The target is a helix-turn-helix type 11 domain-containing protein from Eubacteriales, possibly just one domain of it. Its site combines helical surfaces with neighboring loops, offering hydrophobic side chains, exposed backbone and several arginines. The binder is a 75-residue minibinder that faces the site with its second and third helices and the loop between them.

Target sequence: MGPSEQRQAIWGYLCGARFGTTKQLANRFGVCERTIRSALVILSCTYPIETSFGLYGGIRVSDWYHPAQTQLSAAQISPLLRVRMDLDGEDLKVMNSILIQFAFPGSY

Starting binder sequence: SAEEEFHRLLREAKRYLKNGDYPRTGEVIQKIFELFYESPFKLSSESENDFASFAQKARDVFQEYYDEEERRDLQ

Predicted starting complex, target first:
């Protein structure tokens, strides 16, 4: 399993579990904790993750973020963003709602 | 305003990225995500596009740095 596929597997697990420690993730995915920390830094550019420090530190998917079970692909998001640039008023508001639900900003 | 706060946060994230402080870069990006959640209709599409471009650049930099570090550690 390549690093990119492993990072997506970690994200998929966190979406379901909503919380995990670096030790729990390391044990589950058969890697050291440093590998998990690196993956989480990379994932933090795409998904809302909250970390806490200290002996009891953990990683939590932000409580307000519940991604749709099916997410739009990059190929699907790109034309929507182009169309969004020309929208205003209520159409823009509705498009933003769609993108928040199915394509969180930064995930593409 | 949300737009002013966005520009401040984006500048801060860009500074951390330039300085190689990748964990803090990620922390500031998380604050930008929170801002989007709290104010999805208050940011211009240009600001959101600017953030998307920066986030992709940060992802590329992080992947190159951490993936290379991982390869060295395995050797």
């Amino acid at each position: 399993m390549g690093p990119s596929e492993q990072r997506q597997a970690i994200w998929g697990y966190l979406c379901g579990a909503r919380f995990g420690t670096t030790k729990q993730l390391a044990n589950r995915f058969g890697v050291c904790e440093r590998t998990i920390r690196s993956a989480l830094v990379i994932l933090s550019c795409t998904y809302p993750i909250e970390t806490s420090f200290g002996l009891y530190g953990g990683i939590r998917v932000s409580d307000w973020y519940h991604p749709a079970q099916t997410q739009l692909s990059a190929a699907q998001i790109s034309p929507l963003l182009r169309v969004r640039m020309d929208l205003d008023g209520e159409d823009l508001k509705v498009m933003n709602s769609i993108l928040i639900q199915f394509a969180f900003p930064g995930s593409y | 305003s949300a737009e002013e706060e966005f520009h401040r946060l984006l500048r801060e994230a860009k500074r951390y990225l330039k300085n190689g402080d990748y964990p803090r870069t990620g922390e500031v990006i998380q604050k930008i995500f929170e801002l989007f959640y709290e104010s999805p209709f208050k940011l211009s599409s240009e600001s959101e596009n600017d953030f998307a471009s920066f986030a992709q650049k940060a992802r590329d930099v992080f992947q190159e740095y951490y993936d290379e570090e991982e390869r060295r550690d395995l050797q």

All structures and outcomes here come from computational predictions of the interface, not from measurements.

Design 1 is F33K+Y66F, and under these replacements predicted affinity for the target goes down. In the starting binder, F33 on helix 2 lies against target C45, T46, Y47, P48 and F104, while Y66 on helix 3 covers target S38, V41 and I42. The variant cannot be placed reliably. Putting a charge in the largely nonpolar surroundings of F33 seems more disruptive than removing a hydroxyl, though the effects are not separated.

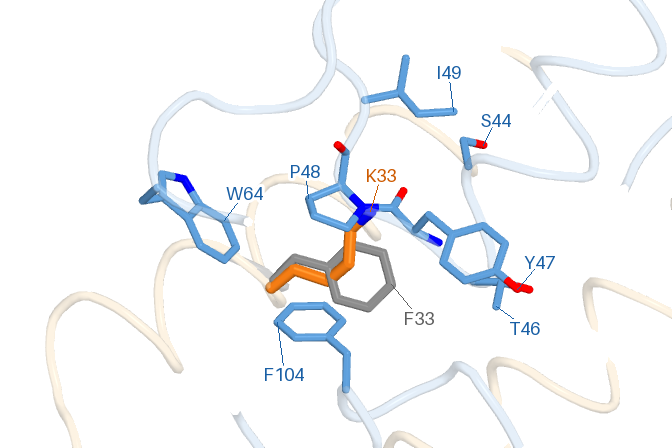
F33K laid onto the earlier pose, with the old side chain gray, the new one orange and target residues, including Y47, P48 and F104, blue. Throughout, dashed lines are the polar contacts of just the one model drawn; some don't hold up in repeat predictions, and the text doesn't count them.

Design 2 makes R59W+E70N in the starting binder, which lowers predicted affinity. Binder R59 hydrogen-bonds to target T46 and the backbone of C45 and G106, and binder E70 bonds to target T35. No dependable pose emerges for the variant. Tryptophan probably cannot reproduce arginine's spread of hydrogen bonds, and asparagine has less reach than glutamate.

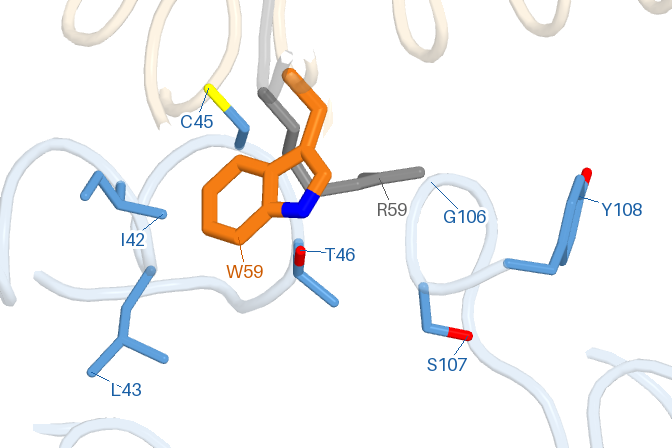
R59W laid onto the earlier pose, beside target C45, T46 and G106.

Design 3, with I29Y+Y37L, is expected to bind less tightly than the start. On helix 2, I29 touches target C45 and Y37 rests on target W64. The variant's placement is uncertain, so crowding at the first position and lost aromatic packing at the second are only possibilities.

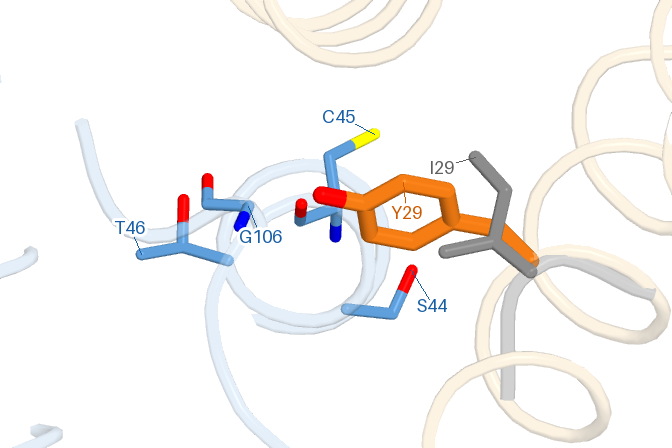
I29Y laid onto the earlier pose, near target S44, C45 and T46.

Design 4 makes E34K+E48W, and predicted binding goes up sharply. Binder E48 on helix 3 forms a salt bridge with target R84. Tryptophan instead packs against target L81, L99, I100, A103 and F104 and hydrogen-bonds to the backbone of G106. Binder position 34 goes from grazing target W64 to having no steady partner. The pose shifts, bringing binder F33 and F36 onto target I100. Covering a hydrophobic patch with the large indole ring is the likeliest explanation, although neither replacement is tested alone. Both carry forward in the best design so far.

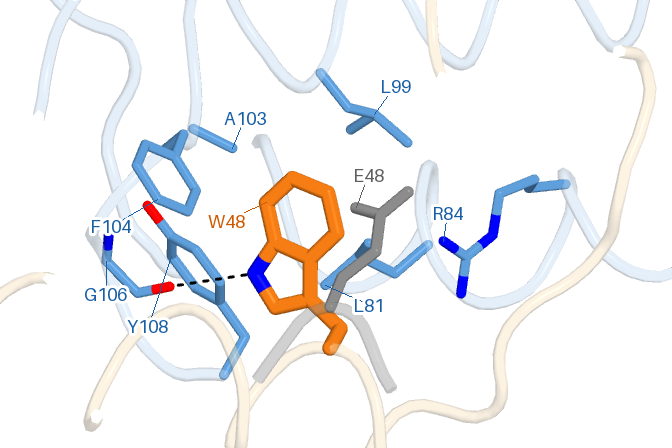
E48W with the old binder laid onto the new pose, among target L81, R84, L99 and F104.

Design 5, bearing F33K+F41D, is predicted to bind far less strongly than design 4. There, binder F33 contacts target T46, Y47, P48, I100 and F104, and loop residue F41 bonds through its backbone to target N96. The variant has no convincing pose. Since a backbone bond need not depend on the side chain, suspicion falls mainly on the lysine.

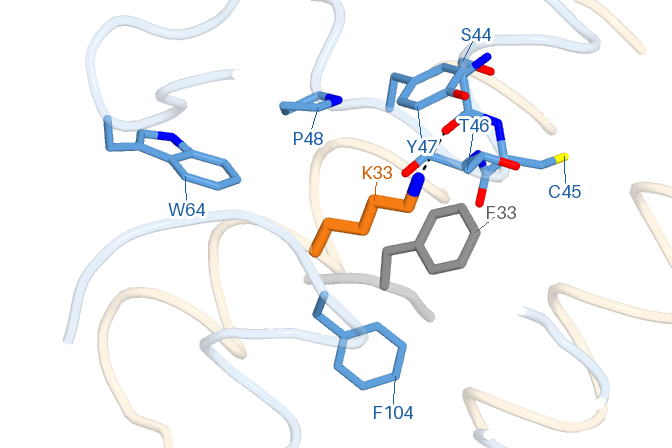
F33K beside target T46, Y47, P48 and F104.

Design 6 is F41N+F62A, under which computed affinity rises above that of design 4. Binder N41 touches target L92 and uses its side chain to bond to target N96, in place of the backbone bond. On helix 3, alanine gives up the packing of F62 against target V41, I42 and C45 and only brushes I42. The binder shifts, adding contacts from P23 to target V41, F33 to target W64 and F36 to target F104. A polar loop residue, room to resettle, or both may account for the gain. Both replacements are kept.

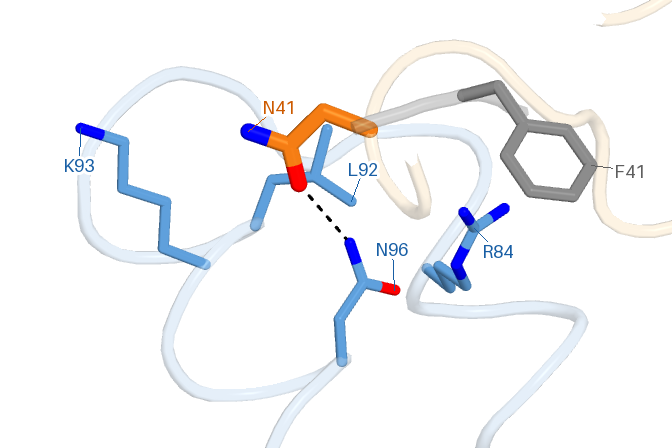
F41N near target L92, K93 and N96.

Design 7 adds N41D+F51L, which raises predicted affinity again. Binder D41 retains the contact with target L92 and the bond to N96, and L51 on helix 3 sits against target P105 as the phenylalanine does. These unchanged contacts do not explain the improvement. This becomes the best design so far.

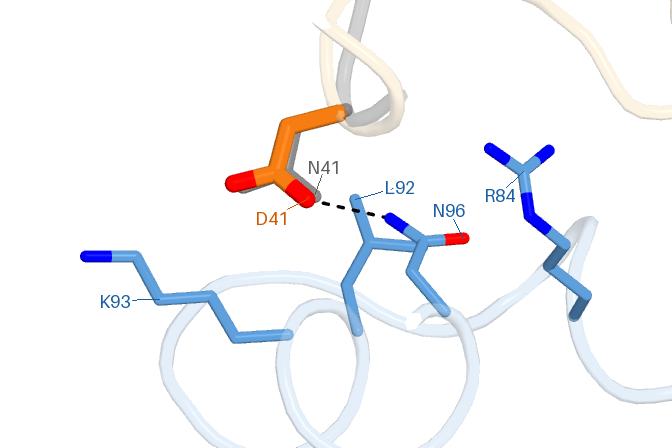
N41D with target R84, L92, K93 and N96.

Design 8, with D41T+R59Y, is expected to bind less tightly than design 7. Binder T41 loses target L92 and N96 and barely reaches R84. Binder Y59 bonds to target Q8 and packs against I42, L43 and T46, but lacks arginine's bond to the target G106 backbone. The new contacts apparently fail to repay those lost.

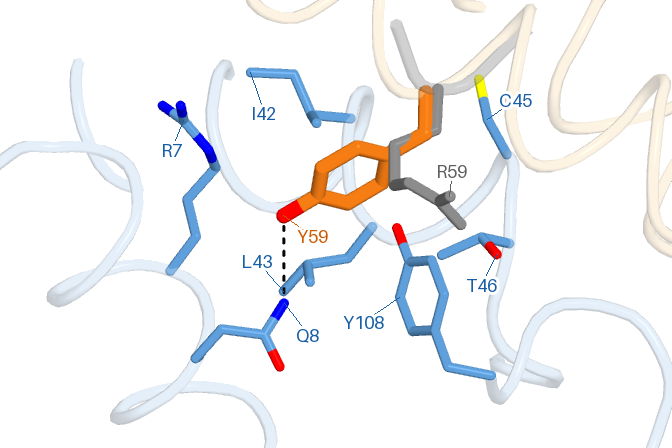
R59Y among target Q8, I42, L43 and T46.

Design 9 makes W48F+R59V in design 7, and modelled binding drops steeply. Binder F48 keeps target R84, L99 and P105 but misses L81, which tryptophan reaches. Binder V59 touches target I42 and T46 and has no side-chain donor for the G106 backbone. Both smaller residues give up a contact, and either loss could matter.

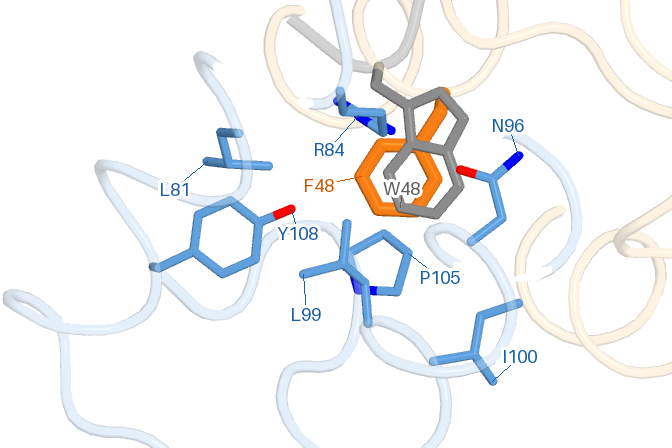
W48F among target L81, R84, L99 and P105.

Design 10, bearing Q30A+A62R, is predicted to bind much less strongly than the best design so far. Binder Q30 on helix 2 hydrogen-bonds to the backbone of target S44, Y47 and I49, which an alanine side chain cannot do. Arginine puts a long, charged group where binder A62 just meets target I42. With no trustworthy pose, either change may be responsible.

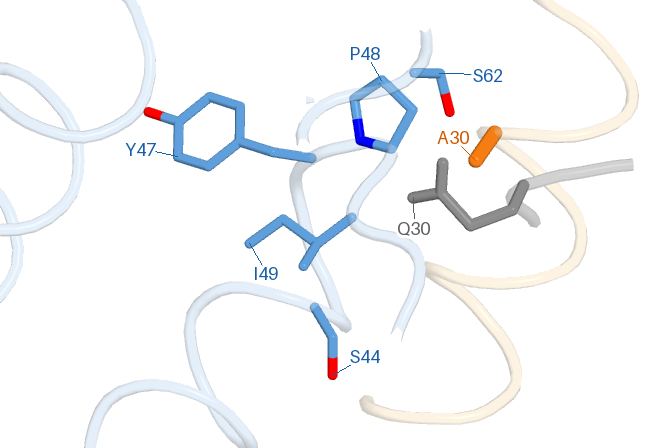
Q30A beside target S44, Y47, P48 and I49.

Design 11 is Q30E+Q56M, and under this pair predicted affinity falls below that of design 7. Binder E30 loses the backbone bonds, bonds to target S62 instead and sits near the like charge of target E50. Glutamate lacks glutamine's amide donor, which plausibly makes it a poor match here despite its similar shape. Binder M56 turns a marginal contact with target Y108 into packing, while the D41 bond to target N96 disappears.

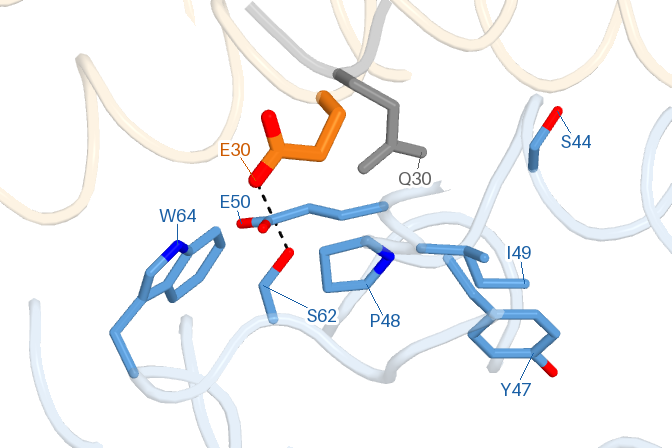
Q30E near target P48, I49, E50 and S62.

Design 12 puts G26Y+A62W into design 7, which greatly lowers computed affinity. Binder G26 on helix 2 skims target S44 and C45, and A62 skims target I42. The variant finds no well-defined placement. Two added rings may keep the helices from seating against this part of the target.

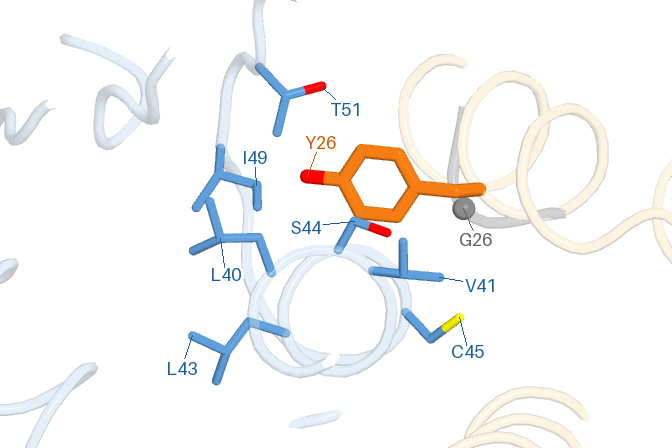
G26Y laid onto the earlier pose, near target V41, S44 and C45.

Design 13, with F33Y+W48F, is expected to bind far less tightly than the best design so far. Binder Y33 gains a bond to the backbone of target P105 but leaves Y47 and P48. Binder F48 picks up target N96 and I100 yet again misses L81. Both designs containing W48F fare very poorly, which suggests that the larger ring matters, without isolating it.

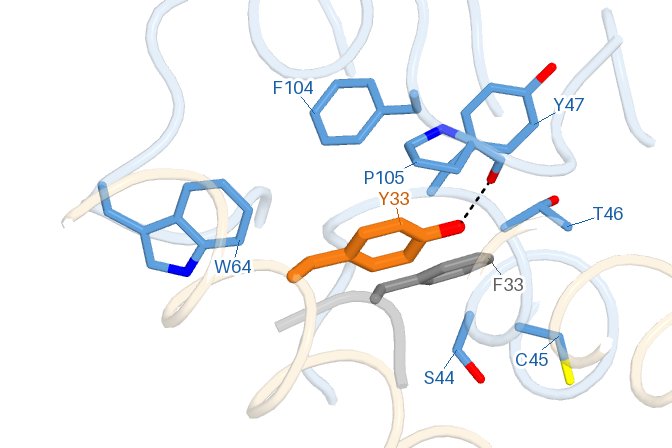
F33Y among target T46, W64, F104 and P105.

Design 14 makes P40K+D41S in the loop of design 7, and predicted binding goes down. Binder P40 packs against target N96 and I100 and bonds through its backbone to R84, while D41 bonds to target N96. Both new residues merely graze target L92, and nearby binder S45 loses its bonds to target L81 and R84. Proline's rigidity may help hold this stretch in place.

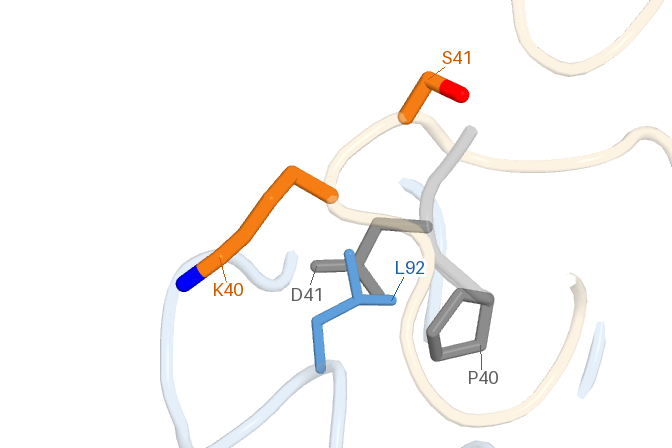
P40K+D41S with the old binder laid onto the new pose, beside target L92.

Design 15, bearing F33I+L51Y, is modelled as binding less strongly than design 7. Binder I33 keeps target P48, W64 and F104 but loses T46 and Y47. Binder Y51 retains target P105 and adds G106. A branched side chain seems to cover this surface less fully than a flat ring, though the tyrosine may also carry a cost.

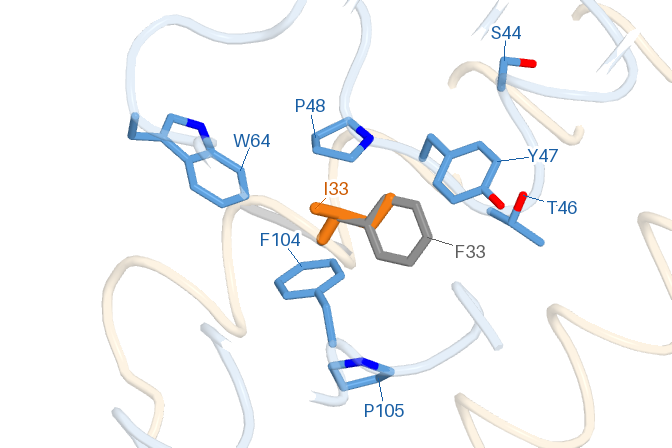
F33I among target Y47, P48, W64 and F104.

Design 16 is D41S+A62I, under which predicted affinity holds about steady. Binder S41 preserves the contact with target L92 and the bond to N96, and I62 packs against target I42 more fully than alanine does. Serine's apparent acceptability here points toward P40K as the larger problem in design 14. Design 7 remains the best design so far.

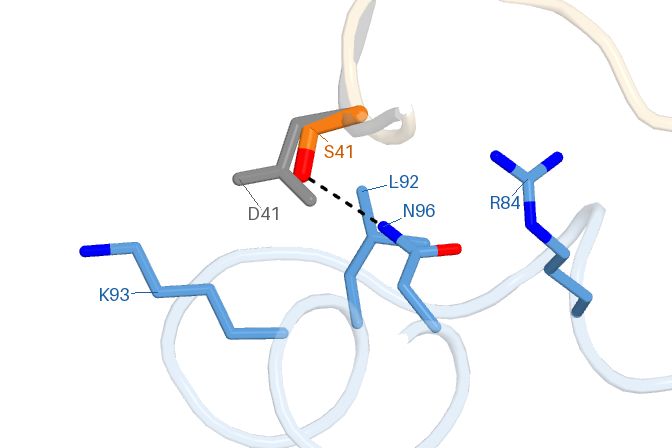
D41S near target L92, K93 and N96.

Design 17, with A55L+Y66E, is expected to bind less tightly than design 7. Binder E66 forms a salt bridge with target R7 and touches P3, abandoning tyrosine's patch on target S38, V41 and I42. Binder A55 hardly meets the target, whereas L55 reaches target P105, but binder W48, L51 and A52 all lose that proline. Each replacement seems to gain contact at the expense of existing packing.

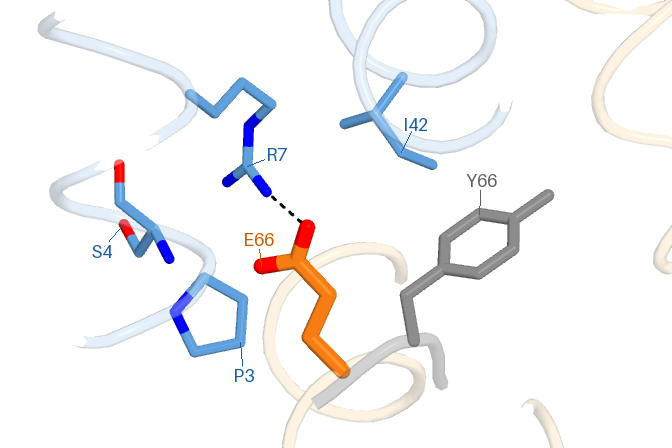
Y66E with the old binder laid onto the new pose, near target P3, R7 and I42.

Design 18 makes S45W+A62K in design 7, and computed binding falls sharply. Binder S45, early in helix 3, bonds to target R84 and the backbone of L81, and A62 lies at the edge of target I42. The variant's pose is unresolved. Tryptophan may be too bulky for serine's niche, and lysine may be ill suited to a nonpolar neighbor.

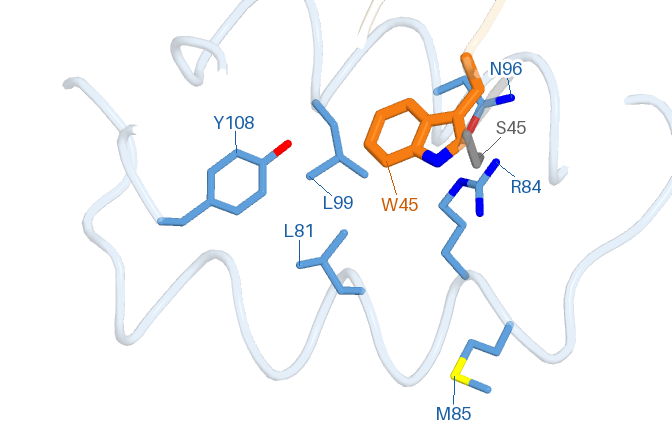
S45W beside target L81, R84 and M85.

Design 19, bearing F33K+Y66K, is predicted to bind far less strongly than the best design so far. It removes the ring lying on target T46, Y47, P48, W64 and F104, along with the ring on target S38, V41 and I42. No reliable pose results, consistent with flexible, charged side chains serving poorly on these packing surfaces.

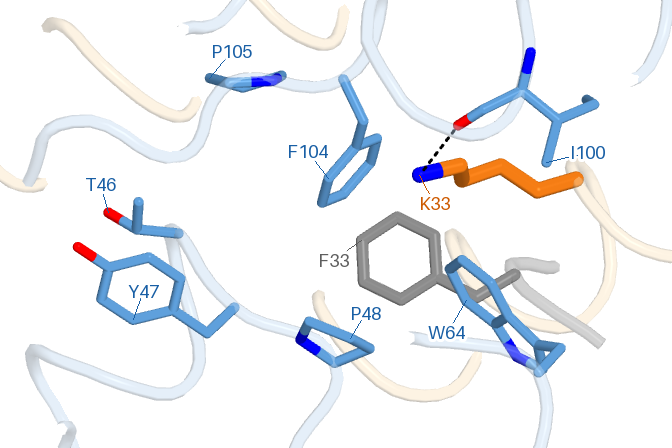
F33K among target Y47, P48, W64 and F104.

The best design overall is design 7, predicted to bind far better than the start and with a confidently modelled interface. Relative to the starting binder, it carries E34K+F41D+E48W+F51L+F62A.

Final binder sequence: SAEEEFHRLLREAKRYLKNGDYPRTGEVIQKIFKLFYESPDKLSSESWNDLASFAQKARDVAQEYYDEEERRDLQ

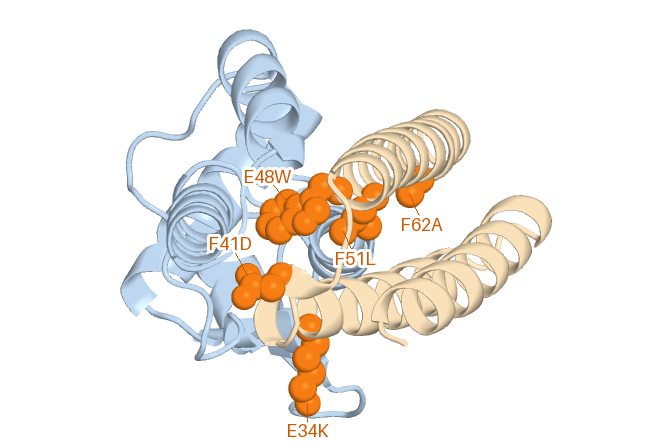
The whole final complex, with the target pale blue, the binder pale orange and side chains that differ from the start as orange spheres.

The predictions favor a binder that combines aromatic packing with hydrogen bonds to the target's backbone, although paired replacements leave each single preference an inference. On helix 2, they favor glutamine at 30 for the backbone of target S44, Y47 and I49, and phenylalanine at 33 for the surface around target P48, W64 and F104. On helix 3, they favor tryptophan at 48 against target L81 and L99, arginine at 59 for the target G106 backbone, and tyrosine at 66 over target V41 and I42. Around the binder's loop, the preferred residues are proline at 40, a small polar residue such as aspartate at 41 that can bond to target N96, and serine at 45. Alanine or isoleucine suits binder position 62. The predictions argue against lysine at 33, acid at 30, a smaller ring at 48, bulky rings at 26 or 45, and tryptophan or long cationic side chains at 62.